# Reviewing a nanobody against a HigB family toxin

An aspartate flanked by isoleucine, leucine and valine marked the site, a surface formed mostly by strands, on a type II toxin-antitoxin system HigB family toxin from Cyanophyceae. All structures and binding outcomes here were computed, and none came from an experiment.

Target sequence: MELRRKAQLRKDAGKHGDTKKVIESWIEVIDNSDWNDITKVRETYPSADYVNGKTVFNIKGNSYRLITIIDYSLKLVVYVTFLTHADYDKYQF

Starting nanobody: EVQLVESGGGLVQAGESLRLSCAASGSNGPLYFMGWYRQPPGKQREGVAAIYIYGVIAYAESVKGRFAISKANAKNTVYLQMNSLRPEDTAVYYCKVFMGEYFYWGQGTQVTVSS

Co-folded model of the target and the binder:
């Protein structure tokens, strides 16, 4: 998959002191992945969720949510926003 | 309710150009994505080009350098400029829009490229 907006993801997640390692690992997984559907995503990230056209990843257990749009036919992952658990509960999809 | 109006398909010779347009009317939330997909004869539908939120643009490898996607924000209209057309570009082309909580598809427009 091609991950877009990596610099913005690093900036947003970097506001939280405990995310650097996990975000770089996540970026590397995306860069080396070839997913055809959400079932394939869940083979790597079992807790990944598909909500109203967006794919949501759990980061550091339930501490953070990483919101993306995935286009499987273009092999694209677009980073949208990075949220705390509390902010995710208010997030309008 | 969001409705899509597509235009610009047709029959052309190899090497010629076409411009597709798709206008999205109405609104039910943020615009996440506008793009073009195609279904060649006897094949599955495939992505061609799209504009995502924050100005992210993507192209299928087979059309890079020949096709250009653009968007008129004030009109919620996406355009696909198709240059140097080849017989393998023959397909039904569909506009796809992700707005609010929903994906919307156009009815499709036929593009036929003869050699």
């Amino acid at each position: 998959m091609e991950l877009r907006r990596k610099a913005q993801l690093r900036k947003d997640a970097g506001k939280h002191g405990d995310t650097k390692k996990v975000i770089e690992s996540w970026i590397e997984v995306i860069d080396n992945s070839d997913w055809n559907d959400i079932t394939k995503v869940r083979e790597t990230y079992p807790s990944a969720d598909y909500v109203n056209g967006k794919t949501v990843f759990n980061i550091k257990g339930n501490s953070y949510r990483l919101i993306t749009i995935i286009d499987y036919s273009l092999k694209l992952v677009v980073y949208v926003t990075f949220l705390t658990h509390a902010d995710y509960d208010k997030y309008q999809f | 309710e969001v409705q899509l109006v597509e235009s610009g398909g047709g029959l052309v010779q190899a090497g010629e150009s076409l411009r597709l347009s798709c206008a999205a009317s109405g609104s039910n939330g943020p615009l996440y994505f506008m793009g073009w997909y195609r279904q060649p004869p006897g094949k599955q539908r495939e992505g061609v080009a799209a504009i995502y939120i924050y100005g992210v643009i993507a192209y299928a490898e087979s059309v890079k350098g020949r096709f250009a996607i653009s968007k008129a924000n004030a009109k919620n209209t996406v355009y696909l400029q198709m240059n140097s057309l080849r017989p393998e570009d023959t397909a039904v082309y569909y506009c796809k829009v992700f707005m609010g909580e929903y994906f919307y598809w156009g009815q499709g427009t036929q593009v036929t490229v003869s050699s």

Numbering is sequential along each chain, not by an antibody scheme.

That aspartate, target D71, hydrogen-bonded to binder Y37 in the framework and Y52 in CDR2. The rest of CDR2 covered target R4, R5, L76, V78 and V80, while CDR1 and CDR3 between them met target N52, G53, K54 and I69. Each candidate was made from, and compared with, the incumbent, the best design up to that point.

## 1. Positions 32, 58 and 103

Predicted binding under Y to S at position 32, A to Y at position 58 and F to Y at position 103 was severely impaired. The original residues had touched target K54 and I69, L76, and G53, respectively. The candidate could not be placed reliably, and no single mutation could be blamed.

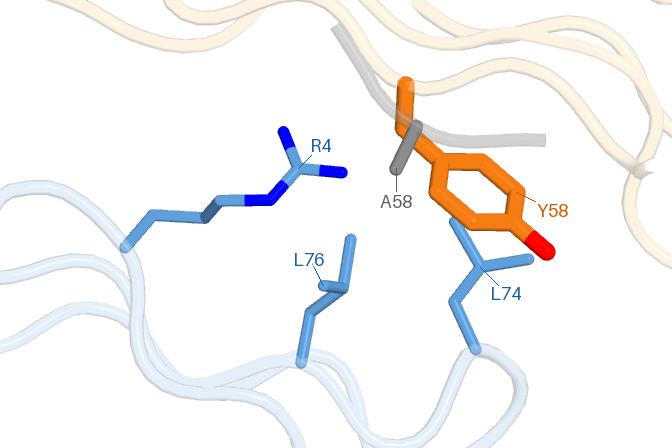
A to Y at position 58 near target R4, L74 and L76, with the old side chain gray, the new one orange and target residues blue. These views use one predicted model apiece and draw its polar contacts as dashes; a bond that most other predictions lack is treated as absent in the text.

## 2. Positions 54 and 103

The form with Y to D at position 54 and F to A at position 103 was predicted to grip the target far less tightly. It gave up rings that had rested against target R5 and V80 and against G53, and no dependable complex emerged. Lost packing was a plausible cause.

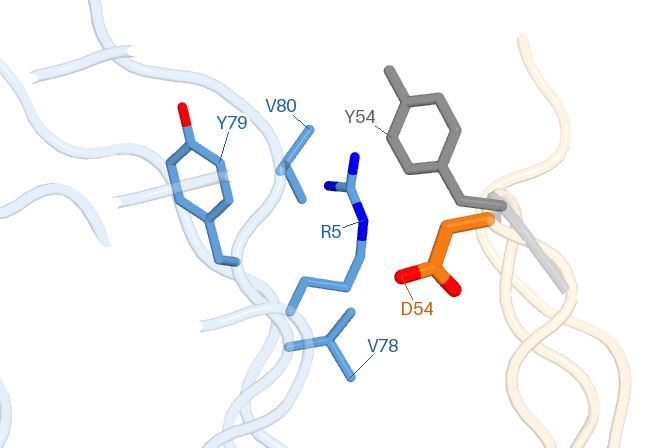
Y to D at position 54, laid onto the incumbent's pose beside target R5, V78, Y79 and V80.

## 3. Position 52

Introducing Y to W at position 52 sharply lowered predicted affinity. The tyrosine had nestled among target I69, D71, L76 and V78 and hydrogen-bonded to D71. The larger indole may not have fitted there, though without a trustworthy pose this remained an inference.

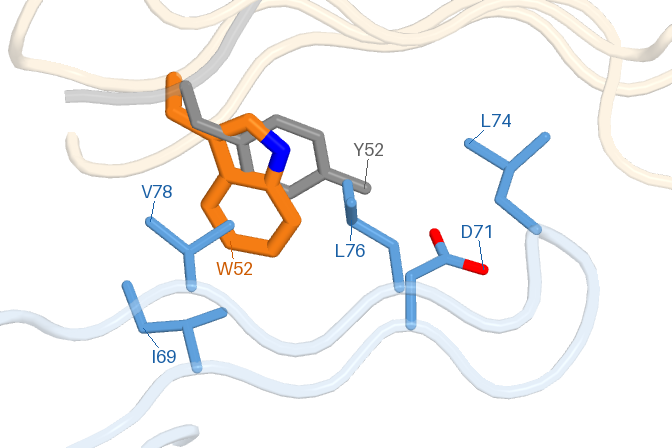
Y to W at position 52 among target I69, D71, L76 and V78.

## 4. Positions 32 and 100

Modelled binding under Y to N at position 32 and G to L at position 100 was greatly impaired. Binder Y32 had leaned on target K54 and I69, while G100 had grazed target K54 and F93. The candidate's placement was uncertain; losing either the ring or the glycine's flexibility could have mattered.

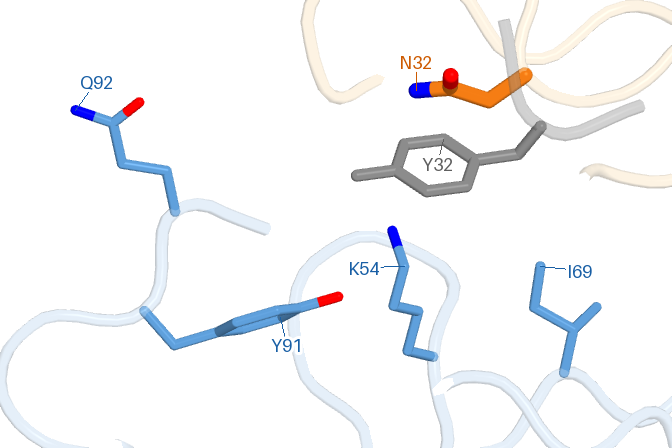
Y to N at position 32 near target K54, I69, Y91 and Q92.

## 5. Positions 52, 54 and 58

With Y to S at position 52, Y to N at position 54 and A to K at position 58, the binder was expected to hold the target far less tightly. Small polar groups replaced the CDR2 rings that had covered target R5, I69, D71, L76, V78 and V80. No convincing pose remained, and the lysine's effect could not be separated.

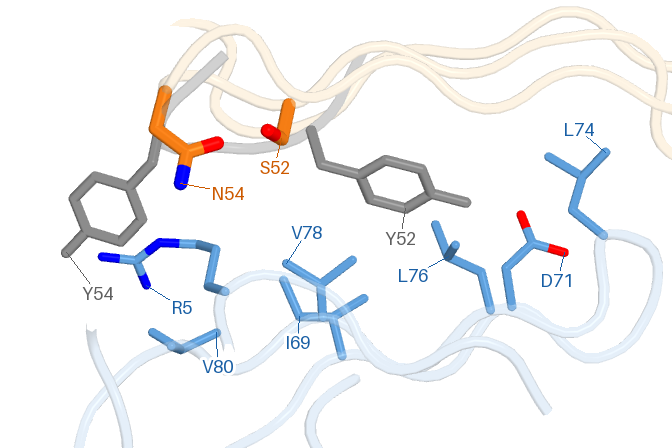
Y to S at position 52 and Y to N at position 54, laid onto the incumbent's pose near target R5, I69, D71, V78 and V80.

## 6. Positions 98 and 103

Introducing F to R at position 98 and F to M at position 103 lowered computed affinity. Binder F98 had spanned target N52, G53, K54 and I69, but arginine kept only G53, and M103 made no lasting contact. Binder I53 newly reached target V80. A positive charge probably sat poorly between the target's K54 and nonpolar I69, although neither mutation was tried alone.

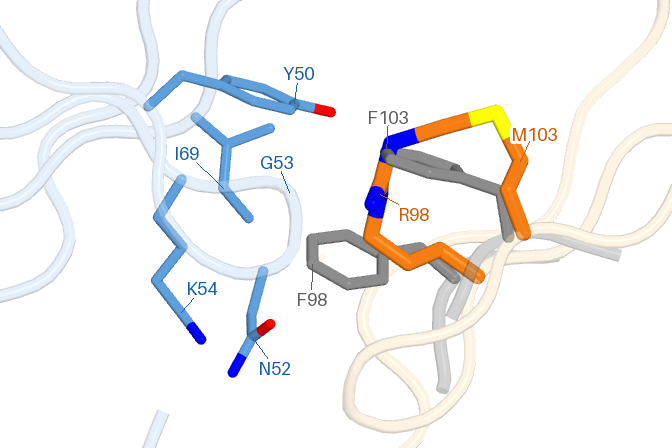
F to R at position 98 and F to M at position 103 beside target Y50, N52, G53, K54 and I69.

## 7. Position 54

Predicted binding under Y to D at position 54 alone was severely impaired, with no reliable placement. This mutation was therefore enough to produce a loss like that of candidate 2. Although target R5 offered an opposite charge, a short carboxylate apparently could not replace a ring lying against R5 and V80.

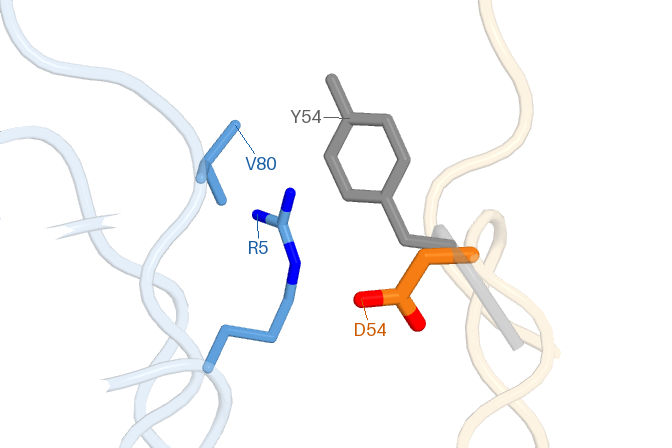
Y to D at position 54, laid onto the incumbent's pose next to target R5 and V80.

## 8. Position 98

The form with F to M at position 98 was predicted to grip more tightly and replaced the starting design as incumbent. Methionine let go of target N52 but kept G53, K54 and I69, and the backbone of binder G100 gained a hydrogen bond to target K54. A flexible, uncharged side chain may have let CDR3 settle while still covering target I69.

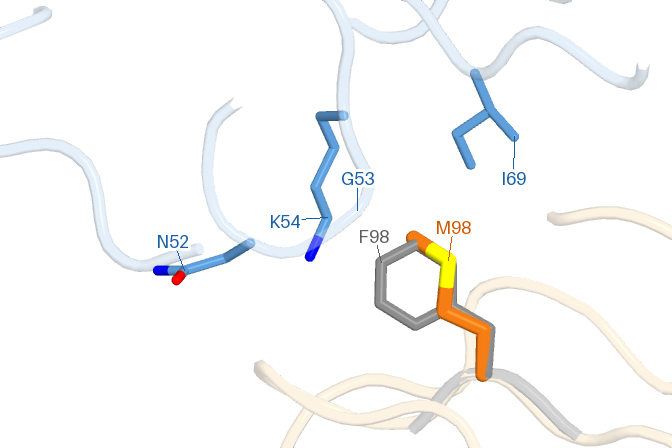
F to M at position 98 with target N52, G53, K54 and I69.

## 9. Positions 33 and 58

Introducing F to M at position 33 and A to K at position 58 raised predicted affinity, and both were carried forward. Alanine had touched only target L76; lysine kept that contact, lay along E2 to form a salt bridge, and hydrogen-bonded to the L74 backbone. Binder M33 merely brushed target D71, where phenylalanine had made no steady contact.

Elsewhere, binder Y37 settled against target D71 and binder I53 against target V80, while binder G100 lost its hydrogen bond. The charge pair was the likeliest explanation, but no candidate isolated it.

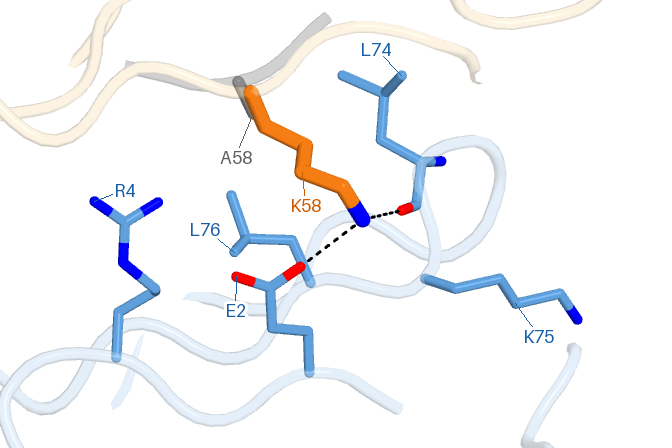
A to K at position 58 near target E2, R4, L74 and L76.

## 10. Positions 52 and 101

Computed binding under Y to T at position 52 and E to H at position 101 was roughly preserved, and the incumbent stayed. Threonine lost the tyrosine's packing and its hydrogen bond to target D71, only skimming V78. Histidine met target N52 as glutamate had. Binder Y54 gained target V78, and binder I53 lost target V80. The contacts did not explain why so much could be given up.

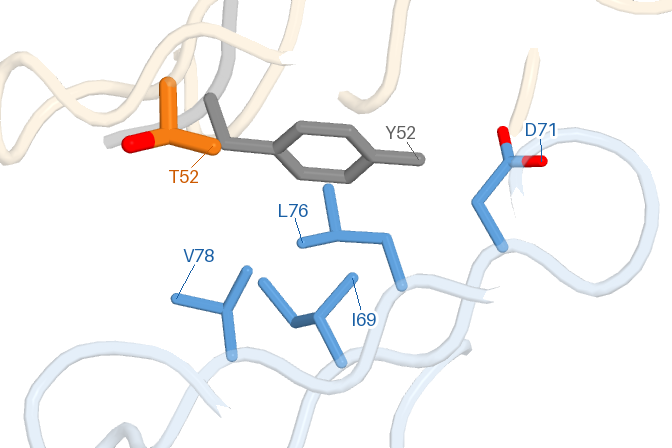
Y to T at position 52 with target I69, D71, L76 and V78.

## 11. Position 52

The form with Y to H at position 52 gripped far less tightly in the prediction. Histidine retained target L76 and V78 but lost I69 and D71, and binder I53 again left target V80. Since threonine had lost more at no evident cost, missing contacts were an insufficient explanation. A polar ring against nonpolar residues may have carried its own penalty.

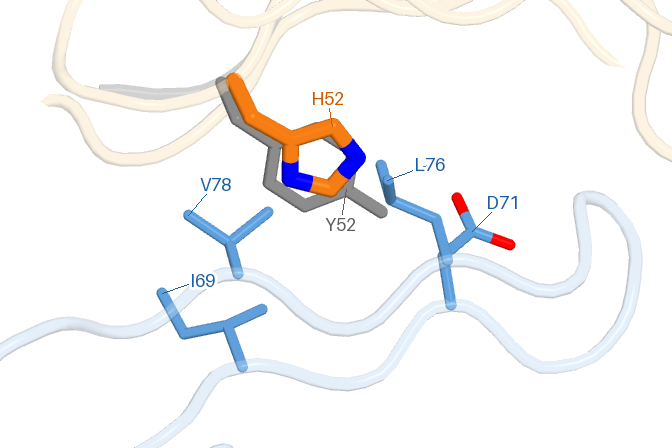
Y to H at position 52 among target I69, D71, L76 and V78.

## 12. Position 32

Introducing Y to W at position 32 kept predicted affinity about level and was not adopted. Both rings lay against target K54 and I69, suggesting room for a larger aromatic but little use for its extra surface.

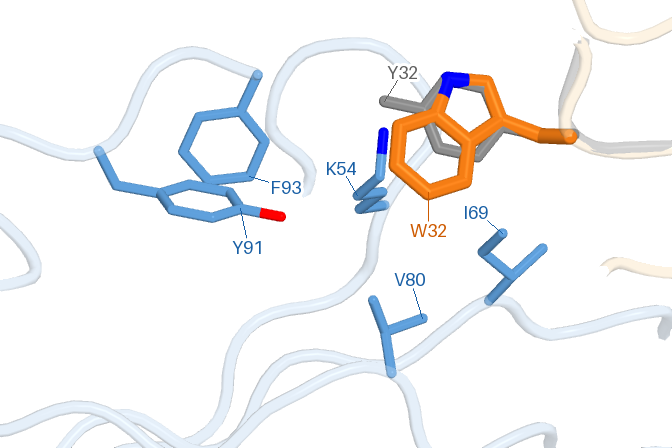
Y to W at position 32 near target K54, I69, Y91 and F93.

## 13. Positions 32, 33 and 52

Modelled binding under Y to V at position 32, M to I at position 33 and Y to W at position 52 was greatly impaired. The old residues had together touched target K54, I69, D71, L76 and V78; the candidate had no credible pose. The tryptophan, already damaging alone in candidate 3, was the leading suspect.

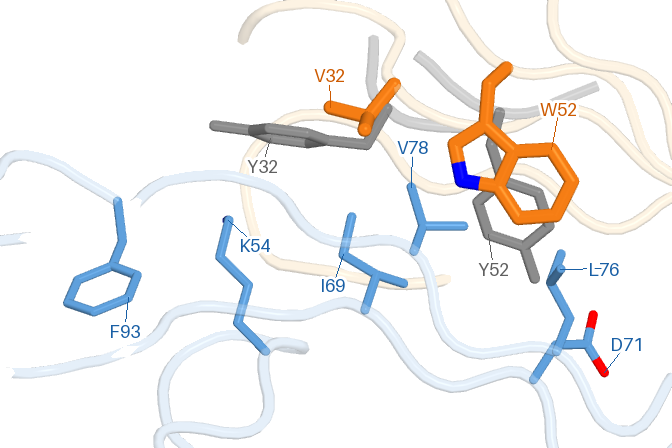
Y to W at position 52 and Y to V at position 32, laid onto the incumbent's pose near target K54, I69, D71, L76 and V78.

## 14. Positions 54 and 103

With Y to F at position 54 and F to Y at position 103, the binder was predicted to hold more tightly, and it became the incumbent. Binder F54 stayed against target R5, so that contact did not need a hydroxyl. Binder Y103 kept glancing contacts with target Y50 and G53 and also brushed I69. These small differences did not explain the gain or single out either mutation.

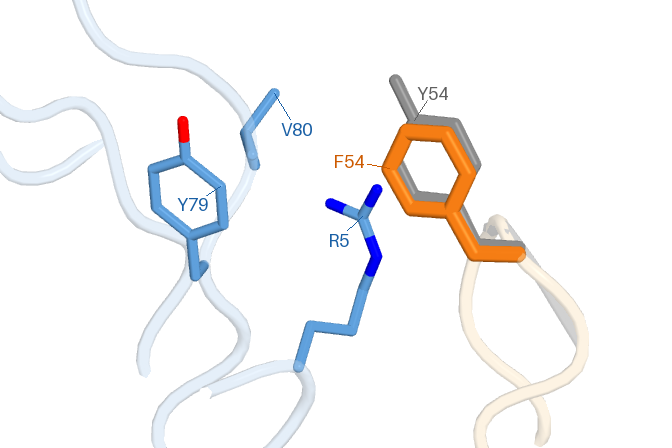
Y to F at position 54 beside target R5, Y79 and V80.

## 15. Position 50

Introducing A to P at position 50 lowered expected affinity. Proline pressed on target L74, which alanine had only grazed. Binder Y32 gained a hydrogen bond to target Y91 and contact with F93, and binder G100 bonded to target K54 again. However, binder Y52, I53 and V56 lost packing against target D71, V80 and L76, respectively. Proline's constrained backbone may have displaced CDR2.

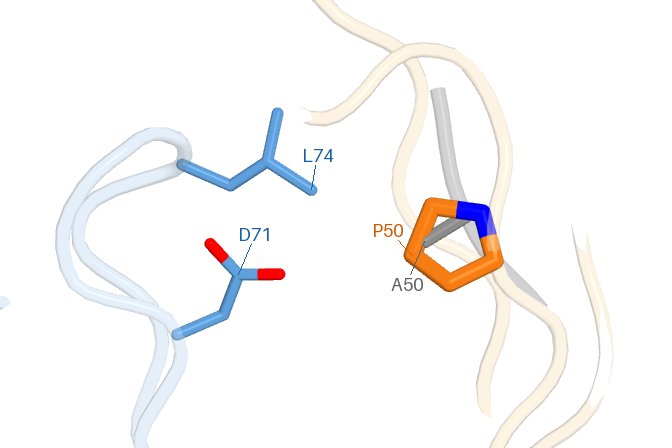
A to P at position 50 with target D71 and L74.

## 16. Position 101

Predicted binding under E to I at position 101 was essentially preserved, leaving the incumbent in place. Isoleucine rested on target N52 as glutamate and histidine had, suggesting that this contact cared little about charge.

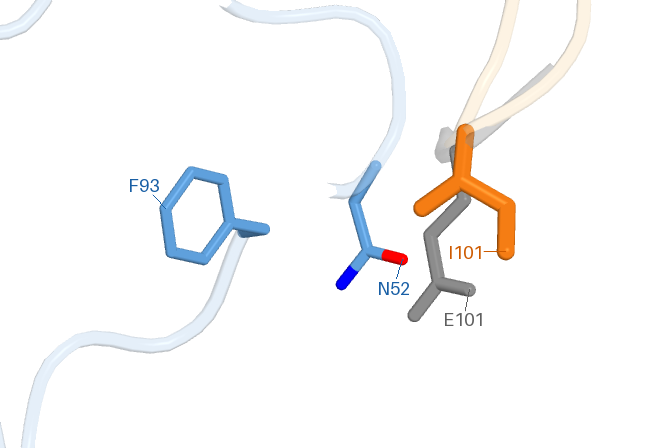
E to I at position 101 near target N52 and F93.

## 17. Position 29

The form with G to R at position 29 was computed to grip about as tightly and was not kept. Glycine had made no stable contact, and arginine only just reached target F93, while binder M98 lost contact with target K54. The position appeared peripheral.

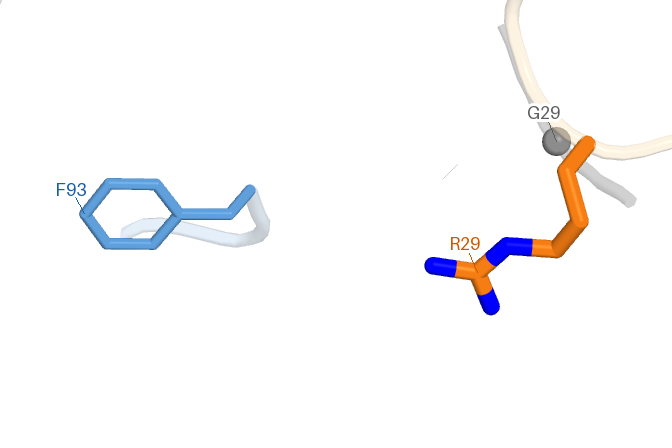
G to R at position 29 near target F93.

## 18. Positions 52, 98 and 101

Introducing Y to F at position 52, M to Y at position 98 and E to I at position 101 raised predicted affinity and gave a new incumbent. Binder F52 kept its seat on target I69, D71, L76 and V78 without the hydrogen bond. Binder Y98 retained methionine's packing and added hydrogen bonds to target K54 and the N52 backbone, while I101 stayed against target N52.

Binder I53 gained target I69, whereas binder V56 and K58 lost packing on target L76 and E2, respectively. The new hydrogen bonds plausibly helped, but the gain belonged to the combination.

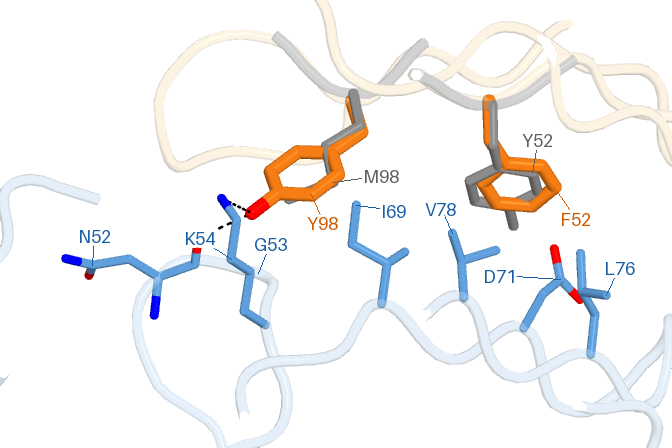
Y to F at position 52 and M to Y at position 98 with target N52, G53, K54, I69, D71, L76 and V78.

## 19. Positions 32 and 98

Modelled binding under Y to F at both positions 32 and 98 was about preserved, and the incumbent stood. Both rings kept their packing around target K54 and I69, but binder F98 lacked the hydrogen bonds to target N52 and K54. Unless F32 compensated, those bonds contributed less than candidate 18 had suggested.

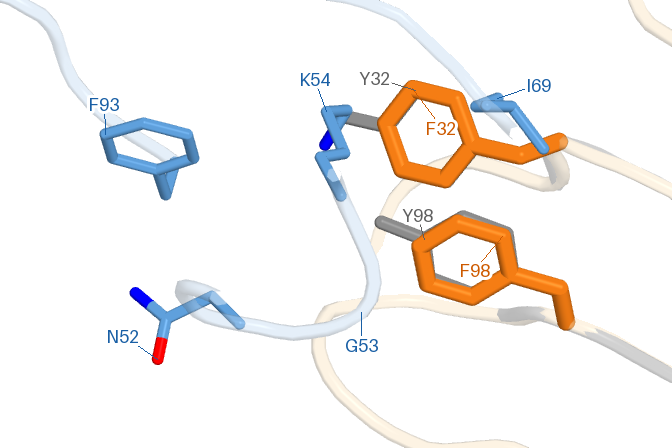
Y to F at positions 98 and 32 near target N52, G53, K54, I69 and F93.

## The final design and what the target favored

Candidate 18 was the best overall, with a confidently modelled interface and far better predicted binding than the start. It carried M33, F52, F54, K58, Y98, I101 and Y103, accumulated through candidates 8, 9, 14 and 18.

Final sequence: EVQLVESGGGLVQAGESLRLSCAASGSNGPLYMMGWYRQPPGKQREGVAAIFIFGVIKYAESVKGRFAISKANAKNTVYLQMNSLRPEDTAVYYCKVYMGIYYYWGQGTQVTVSS

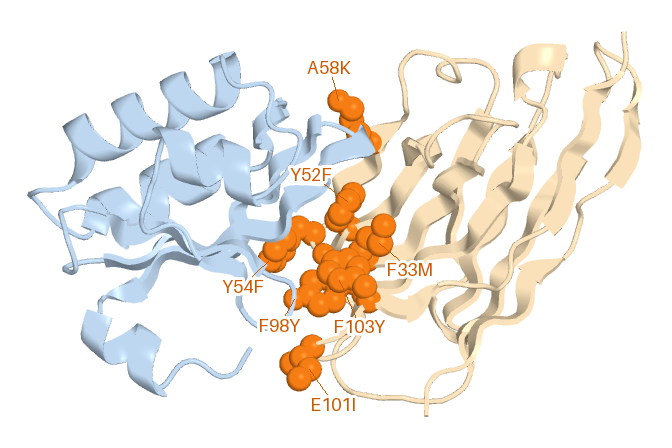
The whole final complex, with the target pale blue, the binder pale orange and side chains that differ from the start as orange spheres.

The predictions favored uncharged, mostly aromatic packing at the center. At binder position 52, phenylalanine or tyrosine covered target I69, D71, L76 and V78, although threonine was tolerated in one combination. Position 54 suited a ring against target R5 and V80, and position 32 accepted tyrosine, tryptophan or phenylalanine against target K54 and I69. Position 98 suited methionine or an aromatic across target G53, K54 and I69, while position 101 was permissive.

Polar contacts surrounded that center in the favored design. Binder K58 paired with target E2, binder Y37 hydrogen-bonded to target D71, and binder Y103 to the target's G53 backbone. The backbones of binder G47 and I57 bonded to target S73 and R4, respectively.

The predictions disfavored tryptophan or histidine at binder position 52, aspartate at 54 and proline at 50, each tried alone. Arginine at 98, small residues at 32 and nonaromatic residues at 103 appeared only in losing combinations, so the case against them was less certain.